# Substitutions in a nanobody directed at a Bacillota nucleotidyltransferase domain

Target, from a Bacillota nucleotidyltransferase domain-containing protein: MEQAIWEELAEGMANILGDKLEAVILYGSYARGTQDAESDIDIALILRGKPDRNTADHLQDFLTDMDIKHGKLFSVVDIDADRFVRLQNVLPFYRNIQTEGVVLWKTA

Starting binder, a 116-residue nanobody (VHH): EVKLVESGGGLVQPGGSLRLSCAASGSISSLEGIGWYRQTPGKQRDLVADILRDGILNYGDSVKGRFTISRDNTKNTVYLQMNSLKPEDTAVYYCYGVDYDPVQYWGQGTQVTVSS

In silico complex, binder last:
Amino acid sequence: MEQAIWEELAEGMANILGDKLEAVILYGSYARGTQDAESDIDIALILRGKPDRNTADHLQDFLTDMDIKHGKLFSVVDIDADRFVRLQNVLPFYRNIQTEGVVLWKTA
Amino acid sequence: EVKLVESGGGLVQPGGSLRLSCAASGSISSLEGIGWYRQTPGKQRDLVADILRDGILNYGDSVKGRFTISRDNTKNTVYLQMNSLKPEDTAVYYCYGVDYDPVQYWGQGTQVTVSS
Repeated sequence: MEQAIWEELAEGMANILGDKLEAVILYGSYARGTQDAESDIDIALILRGKPDRNTADHLQDFLTDMDIKHGKLFSVVDIDADRFVRLQNVLPFYRNIQTEGVVLWKTA
Repeated sequence: EVKLVESGGGLVQPGGSLRLSCAASGSISSLEGIGWYRQTPGKQRDLVADILRDGILNYGDSVKGRFTISRDNTKNTVYLQMNSLKPEDTAVYYCYGVDYDPVQYWGQGTQVTVSS
């Protein structure tokens, strides 16, 4: 059941974001297995540059549809790919994503 | 090159509040991140909260909902409002910053003690 949700999320994001998407990473309580019924689903998007407004709007609509369909809040943060690599050993937020995160999708 | 100076620590009863300040010698708006760690004796420093350059706020699980981080870029100061304090919040609280390079900067620390 959760694997199907992760696949649905990742495929939708990849279709919308195209070549800008480097990775989709689950972090937080769902990645640690410590979630409860009120836990958000925390997602980091590793991106090569910012999406244009039309793409960002499409992504937001997709995420809203996912929230409604699954009765959960998908809490998404966008992270620049170069910044993530540069700072992942020194910024606690990026380090936690790197160490505890579950990669749902990654470009080749 | 950035100096960080903490203030506001002290002794407080359980359930009480404290506000920590961290004054920076340079612009905090250009730092990749600025925030707070805490350390109890014999343990590694744990993230309390930080603010990233793009405005993202992060909190450690044990303080979420009780602590609030904020900044005043005109004063080059970051604040930590600590409410509903518990004995397990007792620690030395360190301000930290990370620049573009990246280089980490640490303050000297301020003691917070939560005890009856």

The site on the target comprises a strand (Val77 to Ile79), a helix bearing Arg83, Arg86 and Leu87, a loop with Val90 and Leu91, and a helical stretch from Pro92 to Arg95. It thus offers positive charge beside a largely hydrophobic surface. Numbering is sequential along each chain and follows no antibody scheme.

All structures are predicted, and every binding outcome is inferred from them without measurement. Each round makes substitutions in the incumbent, the best binder so far, and is judged against it.

## Round 1

Glutamate 32 is changed to glutamine and tyrosine 100 to phenylalanine. Glu32, in CDR1, forms salt bridges with target Arg83 and Arg86, hydrogen-bonds to Arg83 through backbone and touches Leu87. Tyr100, in CDR3, lies against Arg86 and makes a backbone hydrogen bond with it.

The predicted effect on target engagement is a large reduction, and the incumbent stays. The variant cannot be placed reliably. Losing the charge that pairs with the arginines is a plausible cause, though the missing tyrosine hydroxyl may contribute.

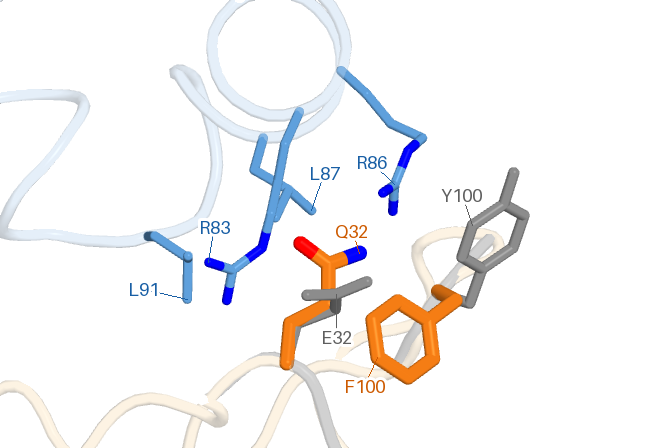
Glutamine 32 and phenylalanine 100 overlaid on the incumbent's pose near target Arg83, Arg86 and Leu87, with old side chains gray, new ones orange and target residues blue. Dashes in these pictures mark polar contacts in a single prediction; the description keeps to bonds found in a majority of the models.

## Round 2

Valine 98 is changed to leucine and tyrosine 100 to aspartate. Val98, in CDR3, rests on target Val90 and Leu91, and Tyr100 on Arg86.

Introducing the pair is predicted to lower binding, so it is discarded. No dependable pose emerges. Leucine may crowd the hydrophobic loop, or aspartate, despite its complementary charge, may be too small to replace a ring against arginine.

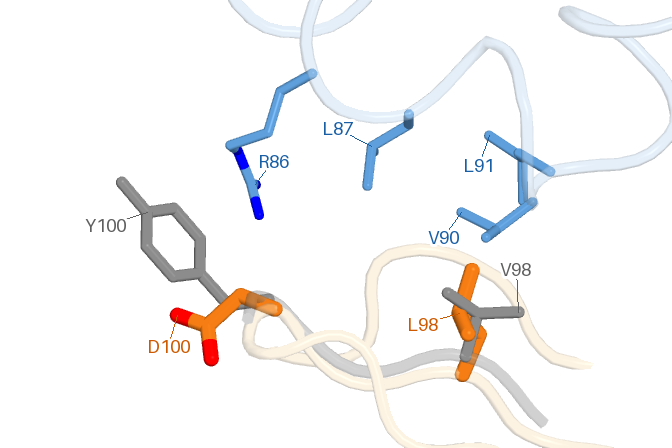
Leucine 98 and aspartate 100 with target Arg86, Val90 and Leu91.

## Round 3

Leucine 52 is changed to histidine and glutamine 104 to lysine. Leu52, in CDR2, sits against target Leu91, Phe93 and Tyr94, while Gln104, in CDR3, touches Val90.

One would expect this variant to bind more tightly, and it becomes the incumbent. Both new residues keep their predecessors' partners, and binder Asp54 gains a hydrogen bond to target Tyr94. In the framework, Tyr37 loses contact with target Pro92 and Arg95, and Asp61 loses its salt bridge to target Arg32. A flat ring at 52 may suit the aromatic patch, but the two substitutions cannot be credited separately.

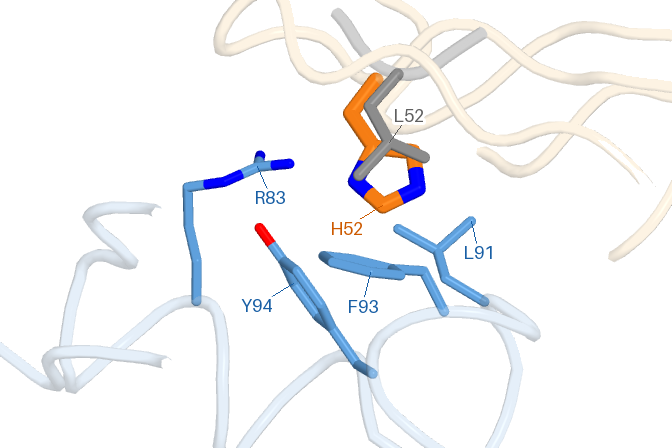
Leucine 52 to histidine, with target Leu91, Phe93 and Tyr94.

## Round 4

Glutamate 32 is changed to aspartate and valine 98 to serine. Glu32 pairs with target Arg83 and Arg86, and Val98 covers Val90 and Leu91.

Together these changes sharply decrease the binder's predicted affinity and are dropped. The binding geometry becomes uncertain. Aspartate keeps the charge but may not reach the arginines, while serine puts a small polar group against hydrophobic residues.

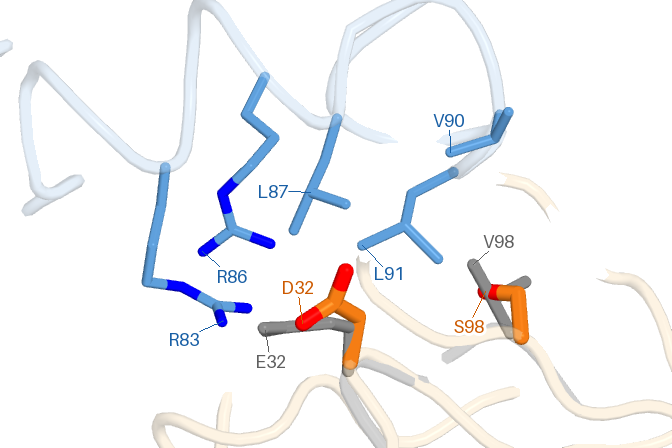
Aspartate 32 and serine 98 overlaid on the incumbent's pose near target Arg83, Arg86, Val90 and Leu91.

## Round 5

Glutamate 32 is changed to valine and tyrosine 96 to isoleucine. Glu32 engages the target's arginine pair and Leu87, whereas Tyr96, in CDR3, only grazes target Pro92.

With these substitutions, affinity is predicted to fall steeply, and neither is kept. No reliable complex is obtained. Valine cannot form salt bridges, and removing the ring at 96 might also disturb the binder's own packing.

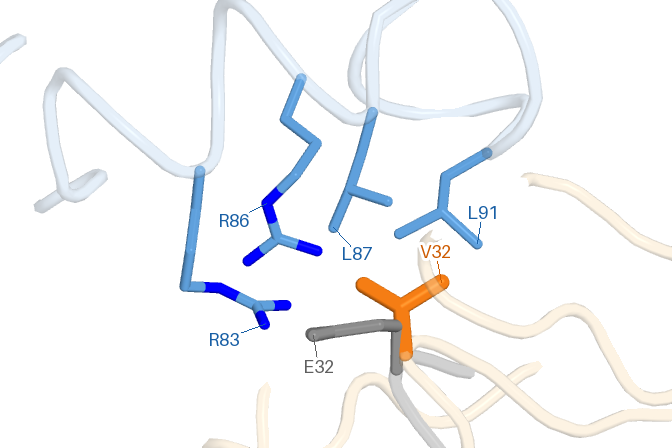
Valine 32 overlaid on the incumbent's pose near target Arg83, Arg86 and Leu87.

## Round 6

Glutamate 32 is changed to aspartate and isoleucine 56 to asparagine. Glu32 bridges to target Arg83 and Arg86, and Ile56, in CDR2, leans on target Phe93.

Computed engagement is greatly reduced, leaving the incumbent in place. The pose is again unresolved. Aspartate recurs from round 4, which suggests that length matters at 32, although a polar amide against Phe93 could also be costly.

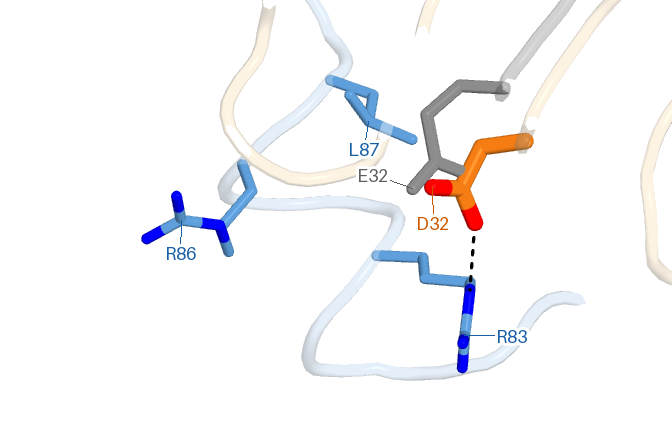
Glutamate 32 to aspartate, with target Arg83, Arg86 and Leu87.

## Round 7

Proline 102 is changed to arginine. Pro102, in CDR3, contacts target Leu87 and Val90.

Introducing arginine is predicted to leave binding about the same, and proline is retained. Arg102 touches Val90 but no longer Leu87, and binder Asp61 regains its salt bridge with target Arg32. These changes may offset each other, and proline appears not to be essential.

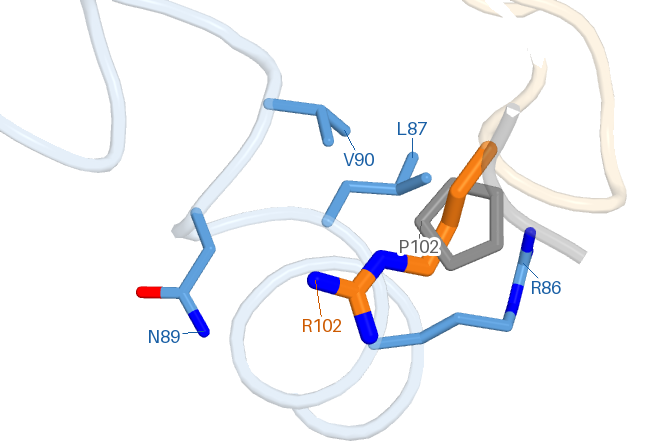
Proline 102 to arginine, with target Leu87, Asn89 and Val90.

## Round 8

Histidine 52 is changed to tyrosine. His52 lies against target Leu91, Phe93 and Tyr94.

One would expect tighter binding from this variant, which becomes the incumbent. Tyr52 keeps those contacts and adds a hydrogen bond to the backbone of Phe93, while binder Lys104 slips away from target Val90. The gain belongs to this single substitution, probably because tyrosine combines a broad packing surface with a hydroxyl that reaches the main chain.

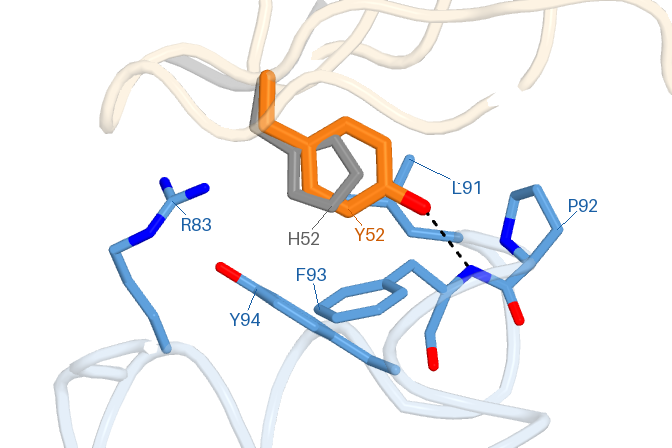
Histidine 52 to tyrosine, with target Leu91, Pro92, Phe93 and Tyr94.

## Round 9

Aspartate 54 is changed to arginine and proline 102 to leucine. Asp54, in CDR2, packs and forms a salt bridge with target Arg83 and hydrogen-bonds to Tyr94. Pro102 touches target Leu87 and Val90.

These changes greatly decrease the binder's modelled affinity and are rejected. The variant has no trustworthy placement. Repulsion between Arg54 and target Arg83 is the likelier cause, since position 102 tolerates a large residue in round 7, but leucine is not tested alone.

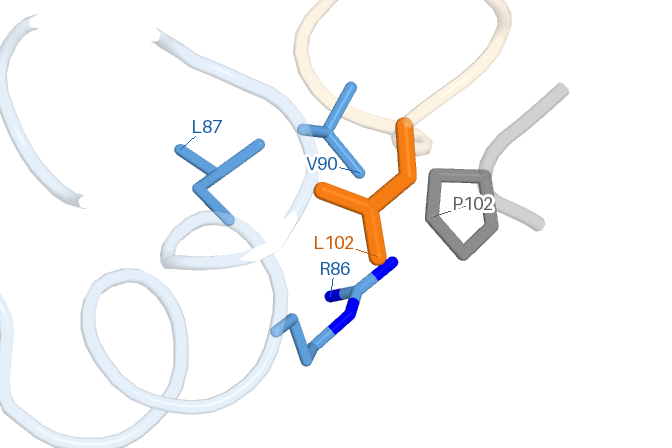
Proline 102 to leucine, with target Arg86, Leu87 and Val90.

## Round 10

Aspartate 50 is changed to phenylalanine. Asp50, in CDR2, makes only marginal contact with target Pro92.

With phenylalanine here, affinity is predicted to drop sharply, so aspartate stays. No convincing pose is found. The slight original contact does not explain so large a loss, but there may be no room for a ring.

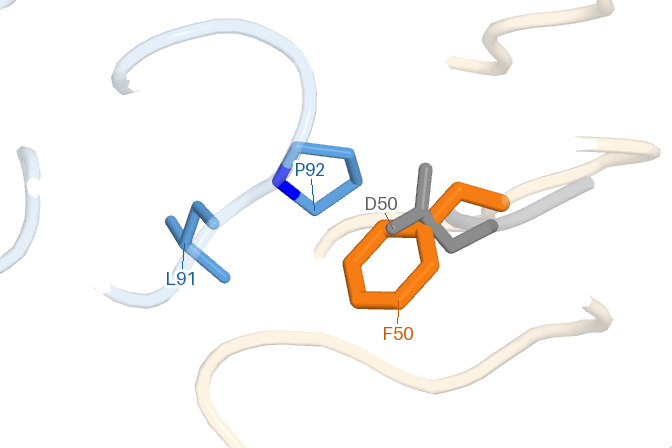
Aspartate 50 to phenylalanine, with target Leu91 and Pro92.

## Round 11

Glutamate 32 and arginine 53 are each changed to glutamine. Glu32 pairs with target Arg83 and Arg86, while Arg53, in CDR2, holds a like charge close to both.

The predicted effect on engagement is a large reduction, and the incumbent stands. The complex is poorly defined. Any relief of repulsion at 53 apparently fails to make up for neutralizing Glu32, though Arg53 may have a role of its own.

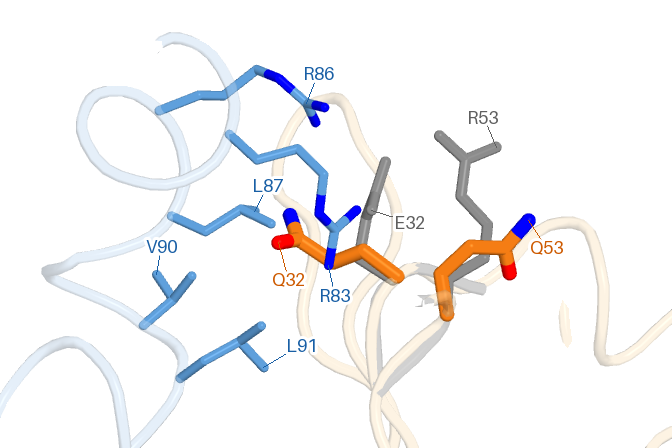
Glutamines 32 and 53 overlaid on the incumbent's pose near target Arg83, Arg86 and Leu87.

## Round 12

Isoleucine 34 is changed to threonine and aspartate 54 to serine. Ile34, in CDR1, has no persistent target contact, whereas Asp54 engages target Arg83 and Tyr94.

Introducing both is predicted to raise binding, and the variant becomes the incumbent. Neither new residue touches the target consistently. Binder Glu32 and Tyr100 now pack against target Arg83, and binder Asp101 gains a backbone hydrogen bond with Arg86. Glu32 gives up its salt bridge to Arg86, and binder Ile56 loses contact with target Tyr94. A small neutral residue at 54 may free Arg83 to settle against the other loops, but Thr34 could also act indirectly.

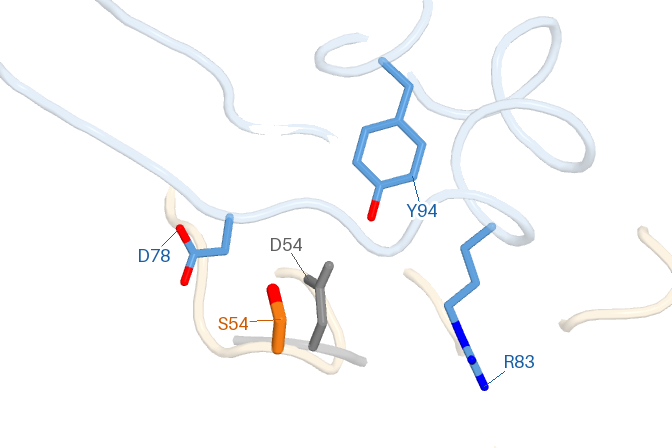
Aspartate 54 to serine, with target Asp78, Arg83 and Tyr94.

## Round 13

Tyrosine 96 is changed to phenylalanine and tyrosine 100 to leucine. Tyr96 brushes target Leu91 and Pro92. Tyr100 spans target Arg83 and Arg86, with a backbone hydrogen bond to the latter.

One would expect weaker binding from this variant, and it is set aside. Phe96 packs against Pro92, and Leu100 keeps the Arg86 interactions but misses Arg83. Leucine probably covers the arginines less well than tyrosine, though the change at 96 may share responsibility.

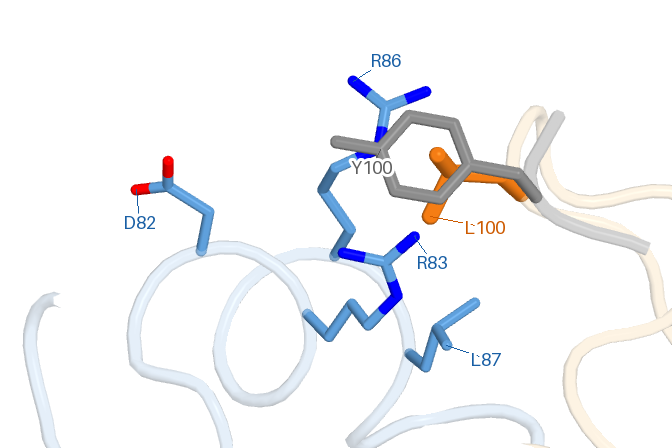
Tyrosine 100 to leucine, with target Arg83, Arg86 and Leu87.

## Round 14

Glutamate 32 is changed to tyrosine and asparagine 58 to serine. Glu32 lies against target Arg83 and Leu87 and forms a salt bridge with Arg83. Asn58, in CDR2, touches target Phe93.

The changes strongly decrease the binder's computed affinity and are not adopted. Its position on the target is uncertain. Tyrosine replaces a charge with bulk, and serine may fall short of Phe93.

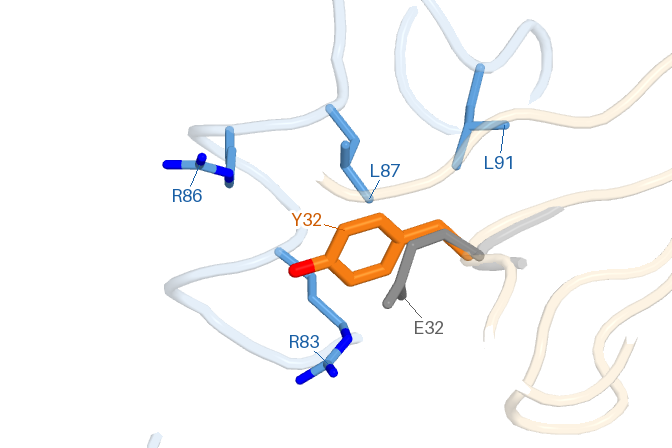
Tyrosine 32 overlaid on the incumbent's pose near target Arg83, Arg86 and Leu87.

## Round 15

Tyrosine 100 is changed to glutamate and proline 102 to isoleucine. Tyr100 covers target Arg83 and Arg86, and Pro102 meets Leu87 and Val90.

With this pair, affinity is expected to fall steeply, and the incumbent remains. Ile102 preserves proline's contacts, but Glu100 scarcely reaches Arg86. Binder Glu32 regains its salt bridge to target Arg86 yet stops packing on Arg83, binder Asp101 loses its backbone hydrogen bond, and binder Ile56 again touches target Tyr94. This reversal of the round 12 contacts suggests that the ring at 100 helps organize the arginines.

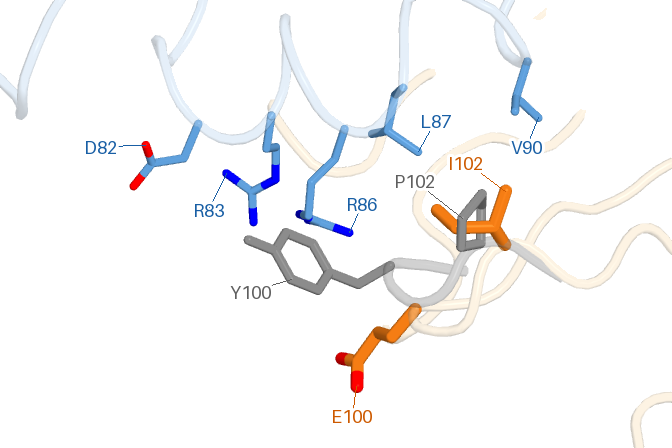
Glutamate 100 and isoleucine 102 with target Arg83, Arg86, Leu87 and Val90.

## Round 16

Asparagine 58 is changed to leucine. Asn58 rests against target Phe93.

Predicted engagement is reduced, so asparagine is kept. Leu58 touches target Pro92 as well as Phe93, so lost contact does not explain the result. The amide's shape or polarity may suit this position better.

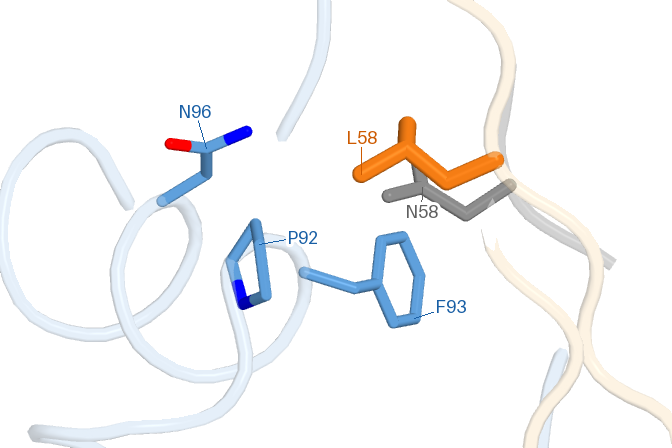
Asparagine 58 to leucine, with target Pro92, Phe93 and Asn96.

## Round 17

Tyrosine 100 and lysine 104 are each changed to aspartate. Tyr100 lies across target Arg83 and Arg86, while Lys104 only skims target Val90.

Introducing the aspartates is predicted to lower binding greatly, and they are discarded. No reliable pose results. As in rounds 2 and 15, an acid seems a poor replacement for the ring, although the charge reversal at 104 may add to the loss.

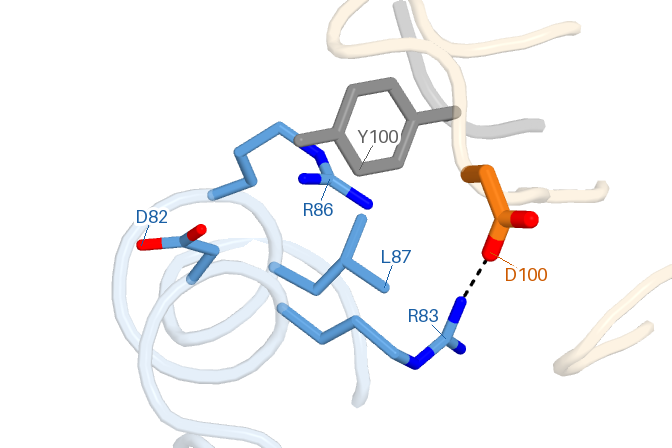
Tyrosine 100 to aspartate, with target Arg83, Arg86 and Leu87.

## Final design

The best design overall is that of round 12, carrying Thr34, Tyr52, Ser54 and Lys104. Its interface is modelled with confidence, and it is predicted to bind far better than the starting binder.

Final sequence: EVKLVESGGGLVQPGGSLRLSCAASGSISSLEGTGWYRQTPGKQRDLVADIYRSGILNYGDSVKGRFTISRDNTKNTVYLQMNSLKPEDTAVYYCYGVDYDPVKYWGQGTQVTVSS

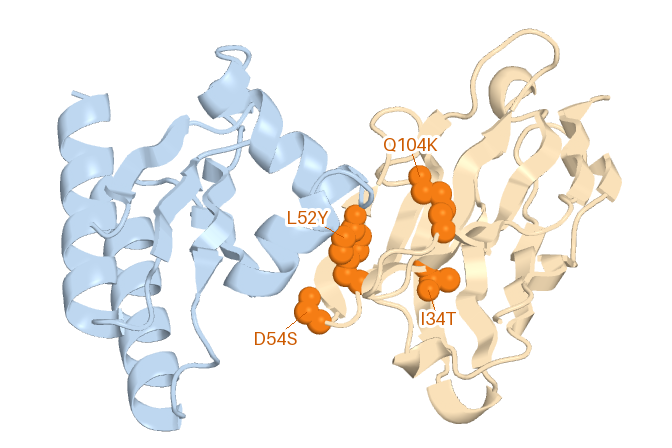
The whole final complex, with the target pale blue, the binder pale orange and side chains that differ from the start as orange spheres.

## What the target wants from a binder

At the target's arginine-bearing helix, the predictions favor glutamate at binder position 32, paired with Arg83, and tyrosine at 100, lying across Arg83 and Arg86. Backbone hydrogen bonds from binder positions 100 and 101 to Arg86 complete this region. Every variant that replaces Glu32 or Tyr100 is predicted to bind more weakly, though each also carries a second substitution.

On the hydrophobic surface, the clearest preference is tyrosine at 52, which packs against target Leu91, Phe93 and Tyr94 and hydrogen-bonds to the backbone. Around it, the favored design keeps binder Val98 on target Val90 and Leu91, Ile56 and Asn58 on Phe93, and Leu47 and Asp50 on Pro92. Position 102 accepts proline or arginine, and a small neutral residue at 54 is favored in combination with Thr34.

The predictions argue against shortening or neutralizing Glu32, trading Tyr100 for an acid, placing arginine at 54 beside target Arg83, and putting phenylalanine at 50 or leucine at 58. An added hydrophobic contact or a nominally complementary charge does not by itself ensure better predicted binding.